User: Which surface does this nanobody cover on its target, a CENP-V/GFA domain-containing protein from Bradyrhizobium?

Target: MTRLATCACGQLRVTCQGEPATVALCHCLECQKRTGSTYGVAAFFSRADVEPQGEAREYSRIGGSGSPVVFHFCPNCGSSVYWEPARMPDLVAVAVGAFADPDFPAPFVAVHKQRRHGWVADI

Starting nanobody: QWQLVESGGGLVQAGGSLRLSCTASGFSVSISPMGWYRQTAGNEREWVAFISIDGIIFYADSVKGRFTISRDNAKNTVYLQMNSLKPEDTAVYYCAARAPSTIRISWGQGTPVTVSS

Modelled complex:
């Protein structure tokens, strides 16, 4: 199965083969800032199964695990589409919203729940 | 073809120093995020140090204040200066880079470091 994630304007694209190894929901404040929403949701794929196309700009910071993460965002529309966690160099994370698919597999785990907005249901 | 070659490993006594080198061919270290990892037998590789394309540097907590990553663009080389070495730093050290315009990671062959007590 091939899945396609894109930025809002469509020029940054990521093709993902097969099923995600896992899907995670993160309430941390950095994921809230990155998404402009109350949490972020990421699908993790083997790096061998991911092929990005189009132009991306990179931004690096320390992630929640204490290791660096390299984020890729569209310089035209600003969407943050995929990122590379240094702690897990064989995986690539893709924003679940970038698939624009309401049937995308649900998160297996939710993390940093102490930062969850009180009106957001726990899953 | 993109390649990374590590050198500088060896045997050193606790408290000593080593400098590891990672020379790239086929791409420029100046435009690639680069990192050092280490691995002991039977364990997964552990991230040690990272330098972003913007030159932002990060270290694992276990090596902060003792290890320094640096980049020499003229030599197309990334270094890991390891000071105040401890026996628990014993591992095979690998450098890694994501070459430009690809998601693929290039790994070096590894350079063994042994810290004796």
């Amino acid at each position: 199965m091939t899945r396609l994630a894109t930025c809002a304007c469509g020029q940054l694209r990521v093709t993902c083969q097969g099923e995600p190894a896992t899907v995670a929901l993160c309430h941390c404040l950095e994921c809230q800032k990155r998404t402009g929403s109350t949490y972020g949701v990421a699908a993790f794929f083997s790096r061998a199964d991911v092929e990005p196309q189009g132009e991306a700009r990179e931004y690096s910071r320390i992630g929640g695990s204490g290791s660096p993460v390299v984020f890729h965002f569209c310089p035209n529309c600003g969407s943050s589409v995929y990122w590379e966690p240094a702690r897990m160099p064989d995986l690539v994370a893709v924003a679940v919203g970038a698939f624009a698919d309401p049937d995308f597999p649900a998160p297996f785990v939710a993390v940093h729940k102490q930062r969850r907005h009180g009106w957001v249901a726990d899953i | 073809q993109w390649q990374l070659v590590e050198s500088g490993g060896g045997l050193v006594q606790a408290g000593g120093s080593l400098r590891l080198s990672c020379t790239a061919s086929g791409f420029s270290v100046s435009i690639s995020p680069m990192g050092w990892y280490r691995q002991t037998a039977g364990n997964e590789r552990e991230w040690v140090a990272f330098i972003s394309i913007d030159g932002i540097i990060f270290y694992a907590d276990s090596v902060k204040g003792r290890f320094t990553i640096s980049r020499d663009n003229a030599k197309n080389t990334v270094y890991l200066q390891m000071n105040s070495l401890k026996p628990e730093d014993t591992a095979v050290y690998y450098c890694a880079a994501r070459a430009p315009s690809t998601i693929r990671i290039s790994w070096g062959q590894g350079t063994p470091v042994t810290v004796s007590s």

Advisor: It covers mostly strands, with adjoining loops and a little helix. The structures are computed, and every verdict on binding is a prediction from scoring a modelled interface, not a measurement. Numbering runs sequentially along each chain.

User: What does P100R do in CDR3?

Advisor: Binder Pro100 has no stable target contact. The substitution is predicted to improve binding, making this candidate the incumbent, the best so far. Arg100 has no stable contact either, so the benefit may be indirect: binder Arg98 gains a hydrogen bond to target His72, though it nears the positive Arg47, and binder Arg104 gains one to target Arg47's backbone.

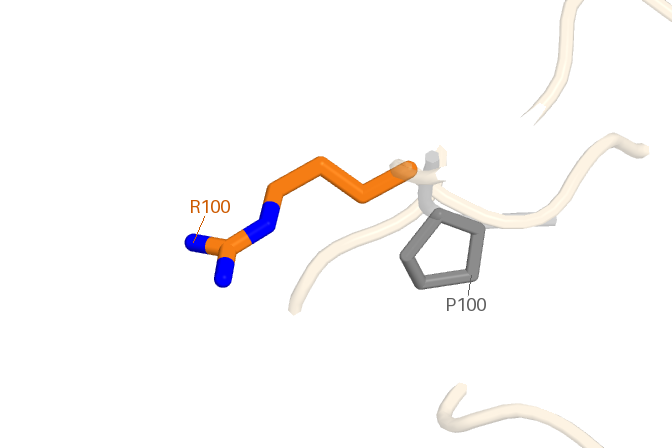
P100R, old side chain gray and new orange, with no target residue (blue in other close-ups) near enough to draw. The close-ups each come from a single predicted structure, whose polar contacts are dashed; the text counts only contacts that most of the models share.

User: And F58Q in CDR2 with R98N in CDR3?

Advisor: Binder Phe58 rests on target Ser60, Arg61, Ile62 and Pro68, while binder Arg98 forms salt bridges with target Glu58 and Glu84. The candidate is far inferior by the score. No reliable pose emerges, and either substitution could be responsible.

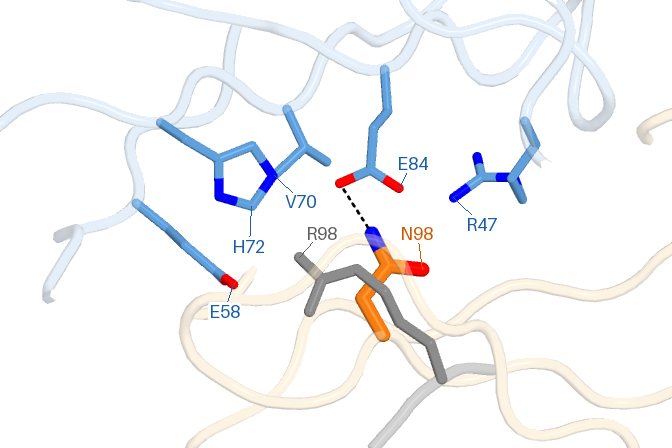
R98N with target Arg47, Glu58, Val70, His72 and Glu84.

User: How about R104Y in CDR3?

Advisor: Binder Arg104 hydrogen-bonds to the target backbone at Arg47 and Val50, touches Ala48 and pairs with Glu51. Predicted affinity decreases. Tyrosine only grazes Glu51, suggesting that arginine's charge and reach matter here.

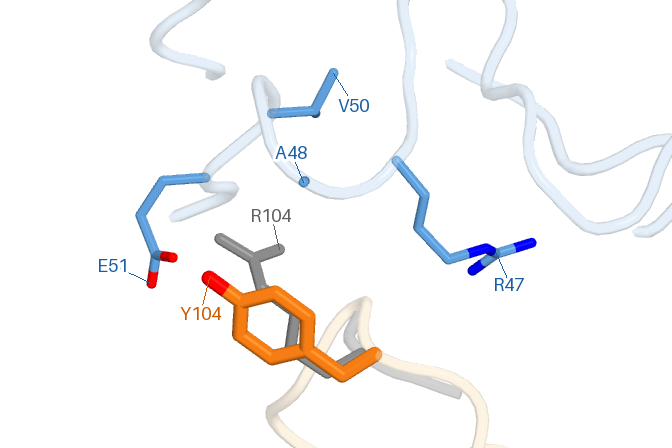
R104Y with target Arg47, Ala48, Val50 and Glu51.

User: What about P33Q in CDR1?

Advisor: Binder Pro33 just brushes target Glu58. The modelled interface improves greatly, giving a new incumbent. Gln33 hydrogen-bonds to target Glu84, which proline cannot do. That apparently outweighs losing two contacts, binder Ile53 with target Glu58 and binder Arg98 with target His72.

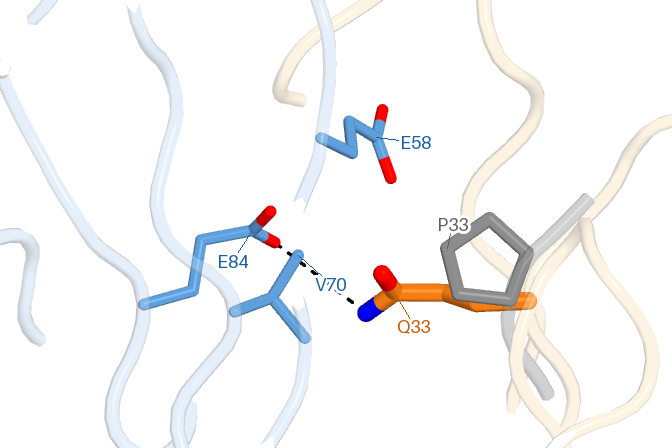
P33Q with target Glu58, Val70 and Glu84.

User: And I56L in CDR2?

Advisor: Binder Ile56 makes no lasting contact. Predicted affinity is essentially unchanged, and the incumbent stays. Leucine skims target Ser60, probably too lightly to matter.

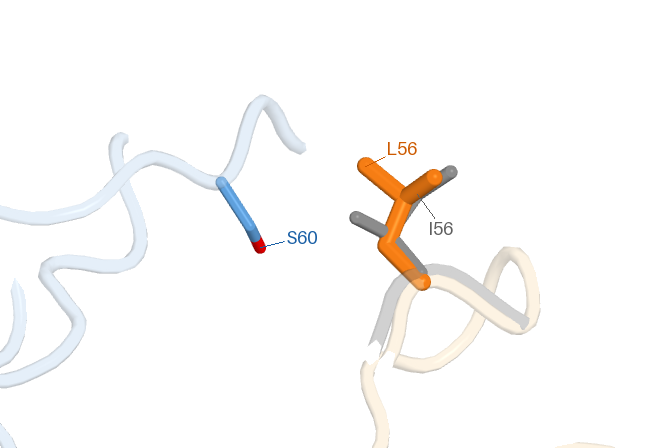
I56L with target Ser60.

User: What happens with A99P and I105L, both in CDR3?

Advisor: Binder Ala99 has no regular partner, while Ile105 lies against target Arg47 and Pro89. The pair is predicted to strengthen binding and is carried forward. Leu105 keeps the same partners and Pro99 gains none, so contacts do not explain it. Proline might stiffen the loop, but neither substitution is isolated.

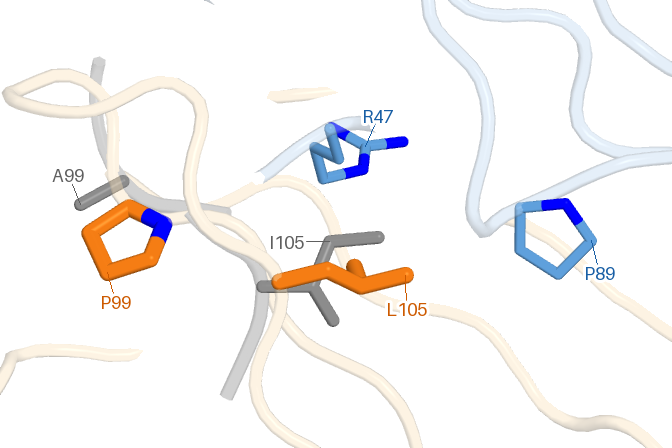
I105L and A99P with target Arg47 and Pro89.

User: And P99G with L105I?

Advisor: The incumbent's Pro99 has no stable contact, and its Leu105 meets target Arg47 and Pro89. The modelled interface deteriorates. Ile105 keeps those partners, but binder Gln33 loses its bond to target Glu84. Glycine may loosen the loop, though the isoleucine could also contribute.

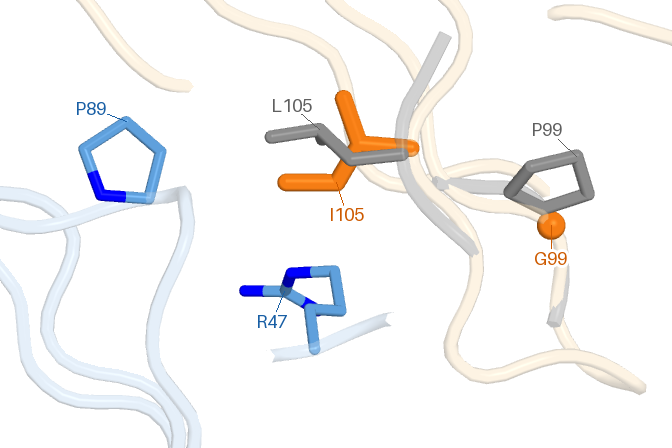
L105I and P99G with target Arg47 and Pro89.

User: How does I56L fare on this incumbent?

Advisor: Binder Ile56 still lacks a regular partner. The candidate is about level by the score and is not kept. Leucine again only brushes target Ser60.

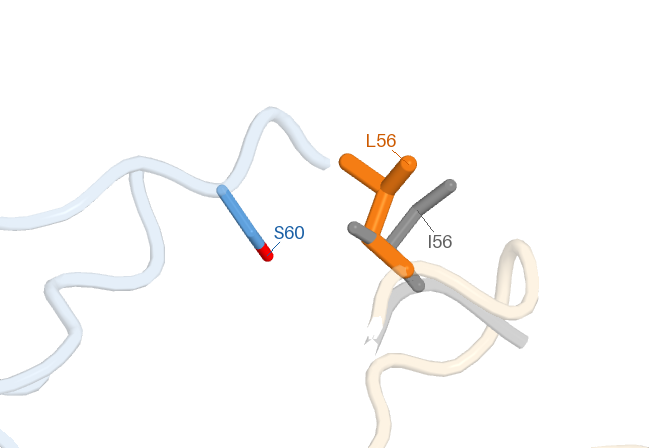
I56L beside target Ser60.

User: What does R98Y do?

Advisor: Binder Arg98 bridges target Glu58 and Glu84, near the like-charged Arg47. Predicted affinity decreases sharply. The candidate has no dependable pose, plausibly because a neutral ring cannot replace those salt bridges.

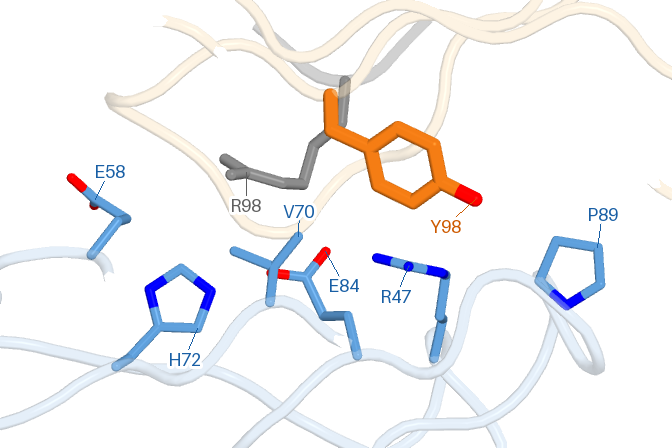
R98Y with target Arg47, Glu58, Val70, His72, Glu84 and Pro89.

User: And R104W with L105E?

Advisor: Binder Arg104 holds target Glu51 and the nearby backbone, and binder Leu105 touches target Arg47 and Pro89. Together these are predicted to impair binding severely, and the pose is uncertain. Losing a salt bridge or putting charge at a nonpolar contact could each be costly.

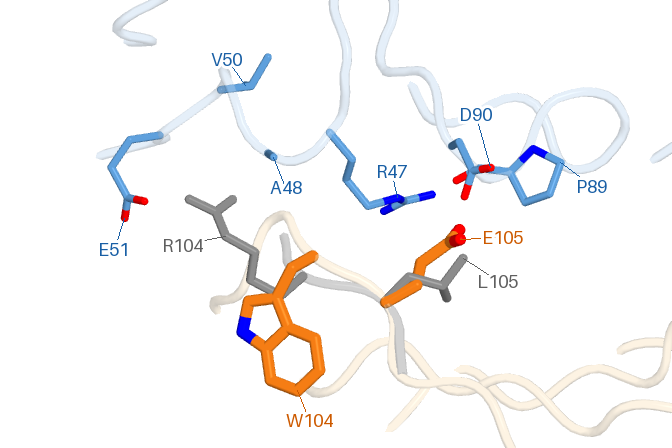
L105E and R104W laid onto the earlier pose, with target Arg47, Ala48, Val50, Glu51, Pro89 and Asp90.

User: What about F50H in CDR2?

Advisor: Binder Phe50 sits on target Pro68 and Val70. The modelled interface deteriorates greatly. The nanobody adopts a different pose, with His50 hydrogen-bonding to target Thr22 and touching target Phe108 and Val109. A smaller, polar ring probably suits the original hydrophobic patch poorly.

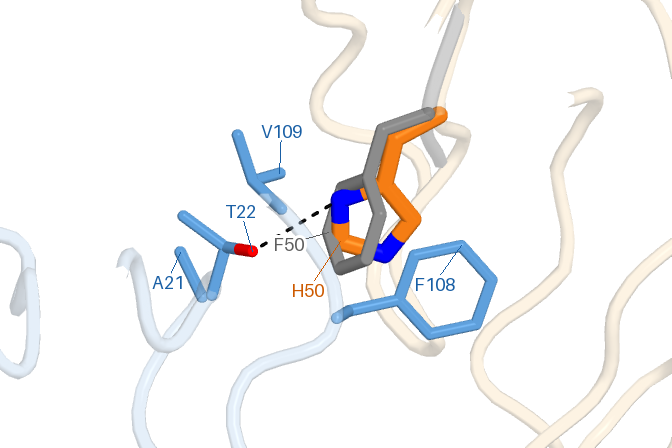
F50H, the old binder laid onto the new pose, with target Ala21, Thr22, Phe108 and Val109.

User: And I103K in CDR3?

Advisor: Binder Ile103 nestles among target Pro52, Tyr82, Glu84 and Val92, and its backbone hydrogen-bonds to target Arg47. This candidate is inferior by the score. The pose changes, leaving Lys103 scarcely reaching target Ala106. The largely nonpolar pocket seems unsuited to lysine's charge.

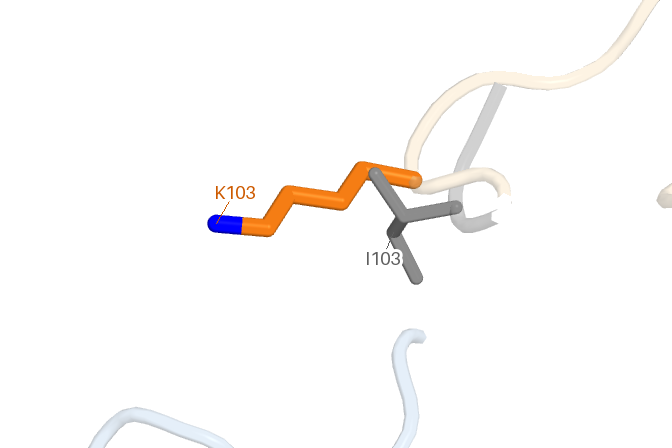
I103K, the old binder laid onto the new pose, with no target residue near enough to draw.

User: What comes of Q33E with R98K?

Advisor: Binder Gln33 and Arg98 both engage target Glu84, and the arginine also reaches target Glu58. The pair is predicted to weaken binding greatly. Glu33 touches target Val70 but lies near both glutamates, while Lys98 contacts Glu84 without either salt bridge. Repulsion and lost pairing are both plausible causes.

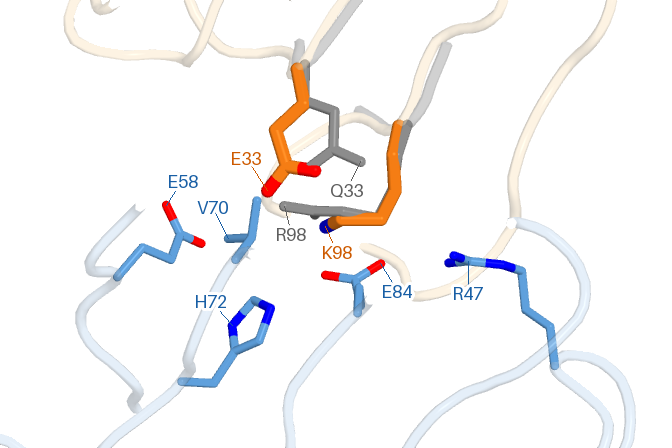
R98K and Q33E with target Arg47, Glu58, Val70, His72 and Glu84.

User: And Q33I with the CDR3 substitution T102Q?

Advisor: Binder Gln33 hydrogen-bonds to target Glu84, whereas binder Thr102 has no consistent contact. Predicted affinity decreases steeply, and no pose is trustworthy. Isoleucine's side chain cannot make that bond, but T102Q may share the blame.

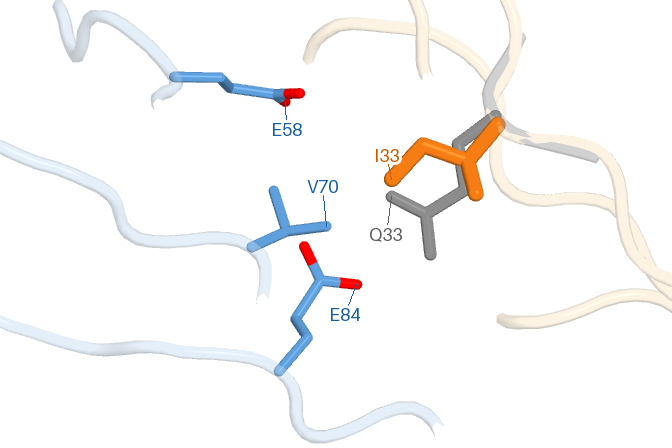
Q33I with target Glu58, Val70 and Glu84.

User: What does R98N do alone?

Advisor: It replaces the binder arginine paired with target Glu58 and Glu84. By the score, the candidate is far inferior. Asn98 merely grazes target Arg47 and Glu84, and binder Tyr37 loses its packing against target Ala86. Asparagine appears to lack the necessary length and charge.

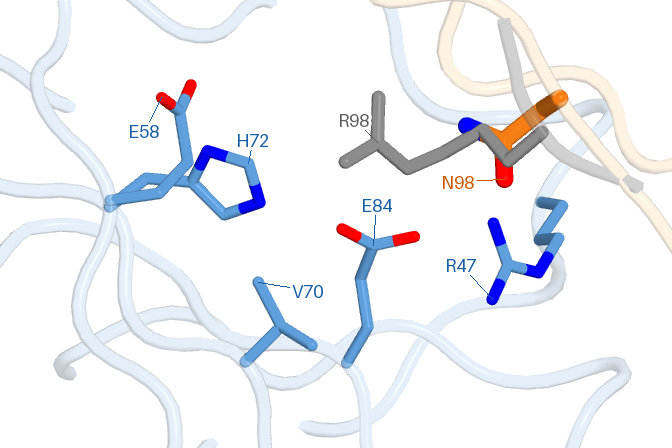
R98N among target Arg47, Glu58, Val70, His72 and Glu84.

User: How about Q33R?

Advisor: Binder Gln33 donates a hydrogen bond to target Glu84. Predicted binding holds about steady, so the incumbent remains. Arg33 forms a salt bridge with Glu84 and touches target Val70, but approaches the target's positive Arg47. Binder Arg98 also loses target Glu58, and binder Ile103 loses target Tyr82, so gains and losses may cancel.

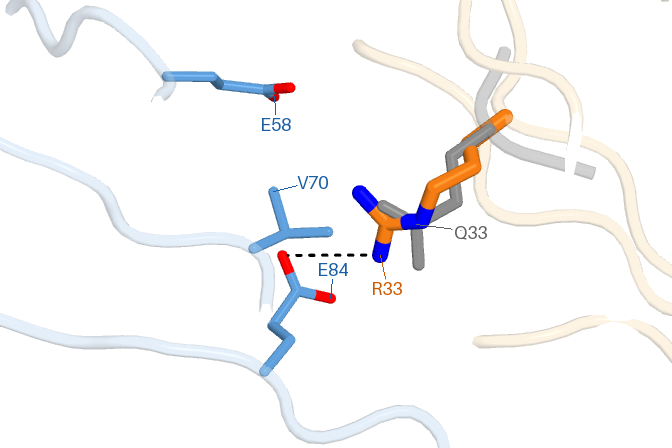
Q33R with target Glu58, Val70 and Glu84.

User: And F50V?

Advisor: Binder Phe50 spans target Pro68 and Val70. The substitution is predicted to impair binding greatly. Valine reaches only Pro68, the pose shifts, and binder Gln33 loses its bond to target Glu84. Hydrophobicity without sufficient size seems inadequate here.

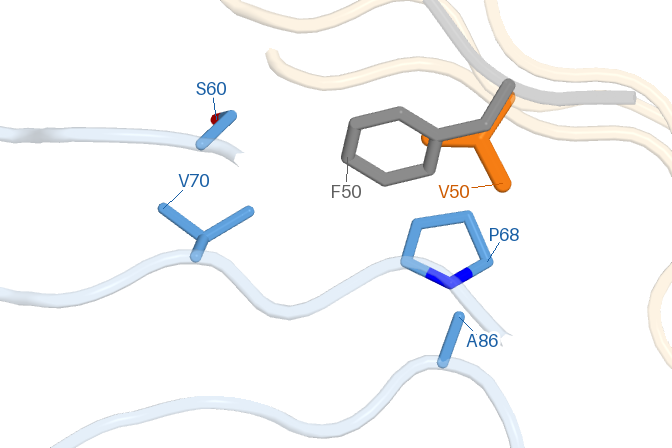
F50V with target Ser60, Pro68, Val70 and Ala86.

User: Which candidate is best overall?

Advisor: The one carrying P33Q, A99P, P100R and I105L. It is far superior to the start by the score, with a confidently modelled interface.

Its sequence: QWQLVESGGGLVQAGGSLRLSCTASGFSVSISQMGWYRQTAGNEREWVAFISIDGIIFYADSVKGRFTISRDNAKNTVYLQMNSLKPEDTAVYYCAARPRSTIRLSWGQGTPVTVSS

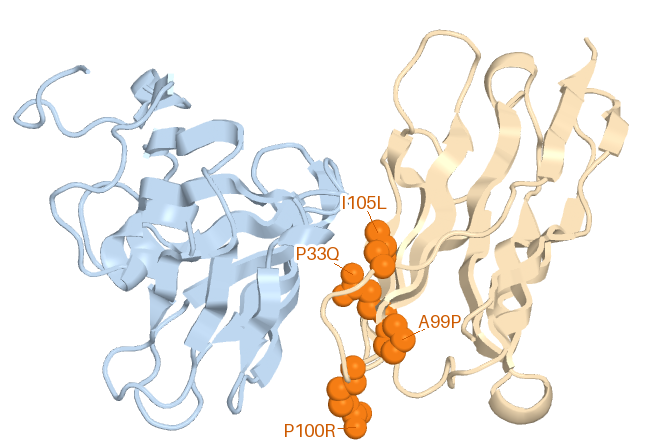
The final complex, target pale blue and binder pale orange, with side chains that differ from the start as orange spheres.

User: What does this target want from a binder?

Advisor: The predictions favor arginine at binder position 98, pairing with target Glu58 and Glu84, supported by a hydrogen-bond donor at binder position 33, where glutamine and arginine fare similarly. They also favor binder Arg104 against target Glu51 and the nearby backbone.

Nonpolar contacts call for a large hydrophobic ring at binder position 50, over target Pro68 and Val70, and an aliphatic side chain at binder position 103. Binder Phe58 and framework Tyr37, Trp47 and Trp107 add aromatic contacts, though none is varied alone. In CDR3, Arg100 is favored, apparently indirectly, as are Pro99 and Leu105 as a pair.

In the binder, the predictions argue against neutralizing Arg98 or Arg104, making Phe50 smaller or polar, placing lysine at 103 and, less certainly, putting an acid at 33 beside the target's glutamates.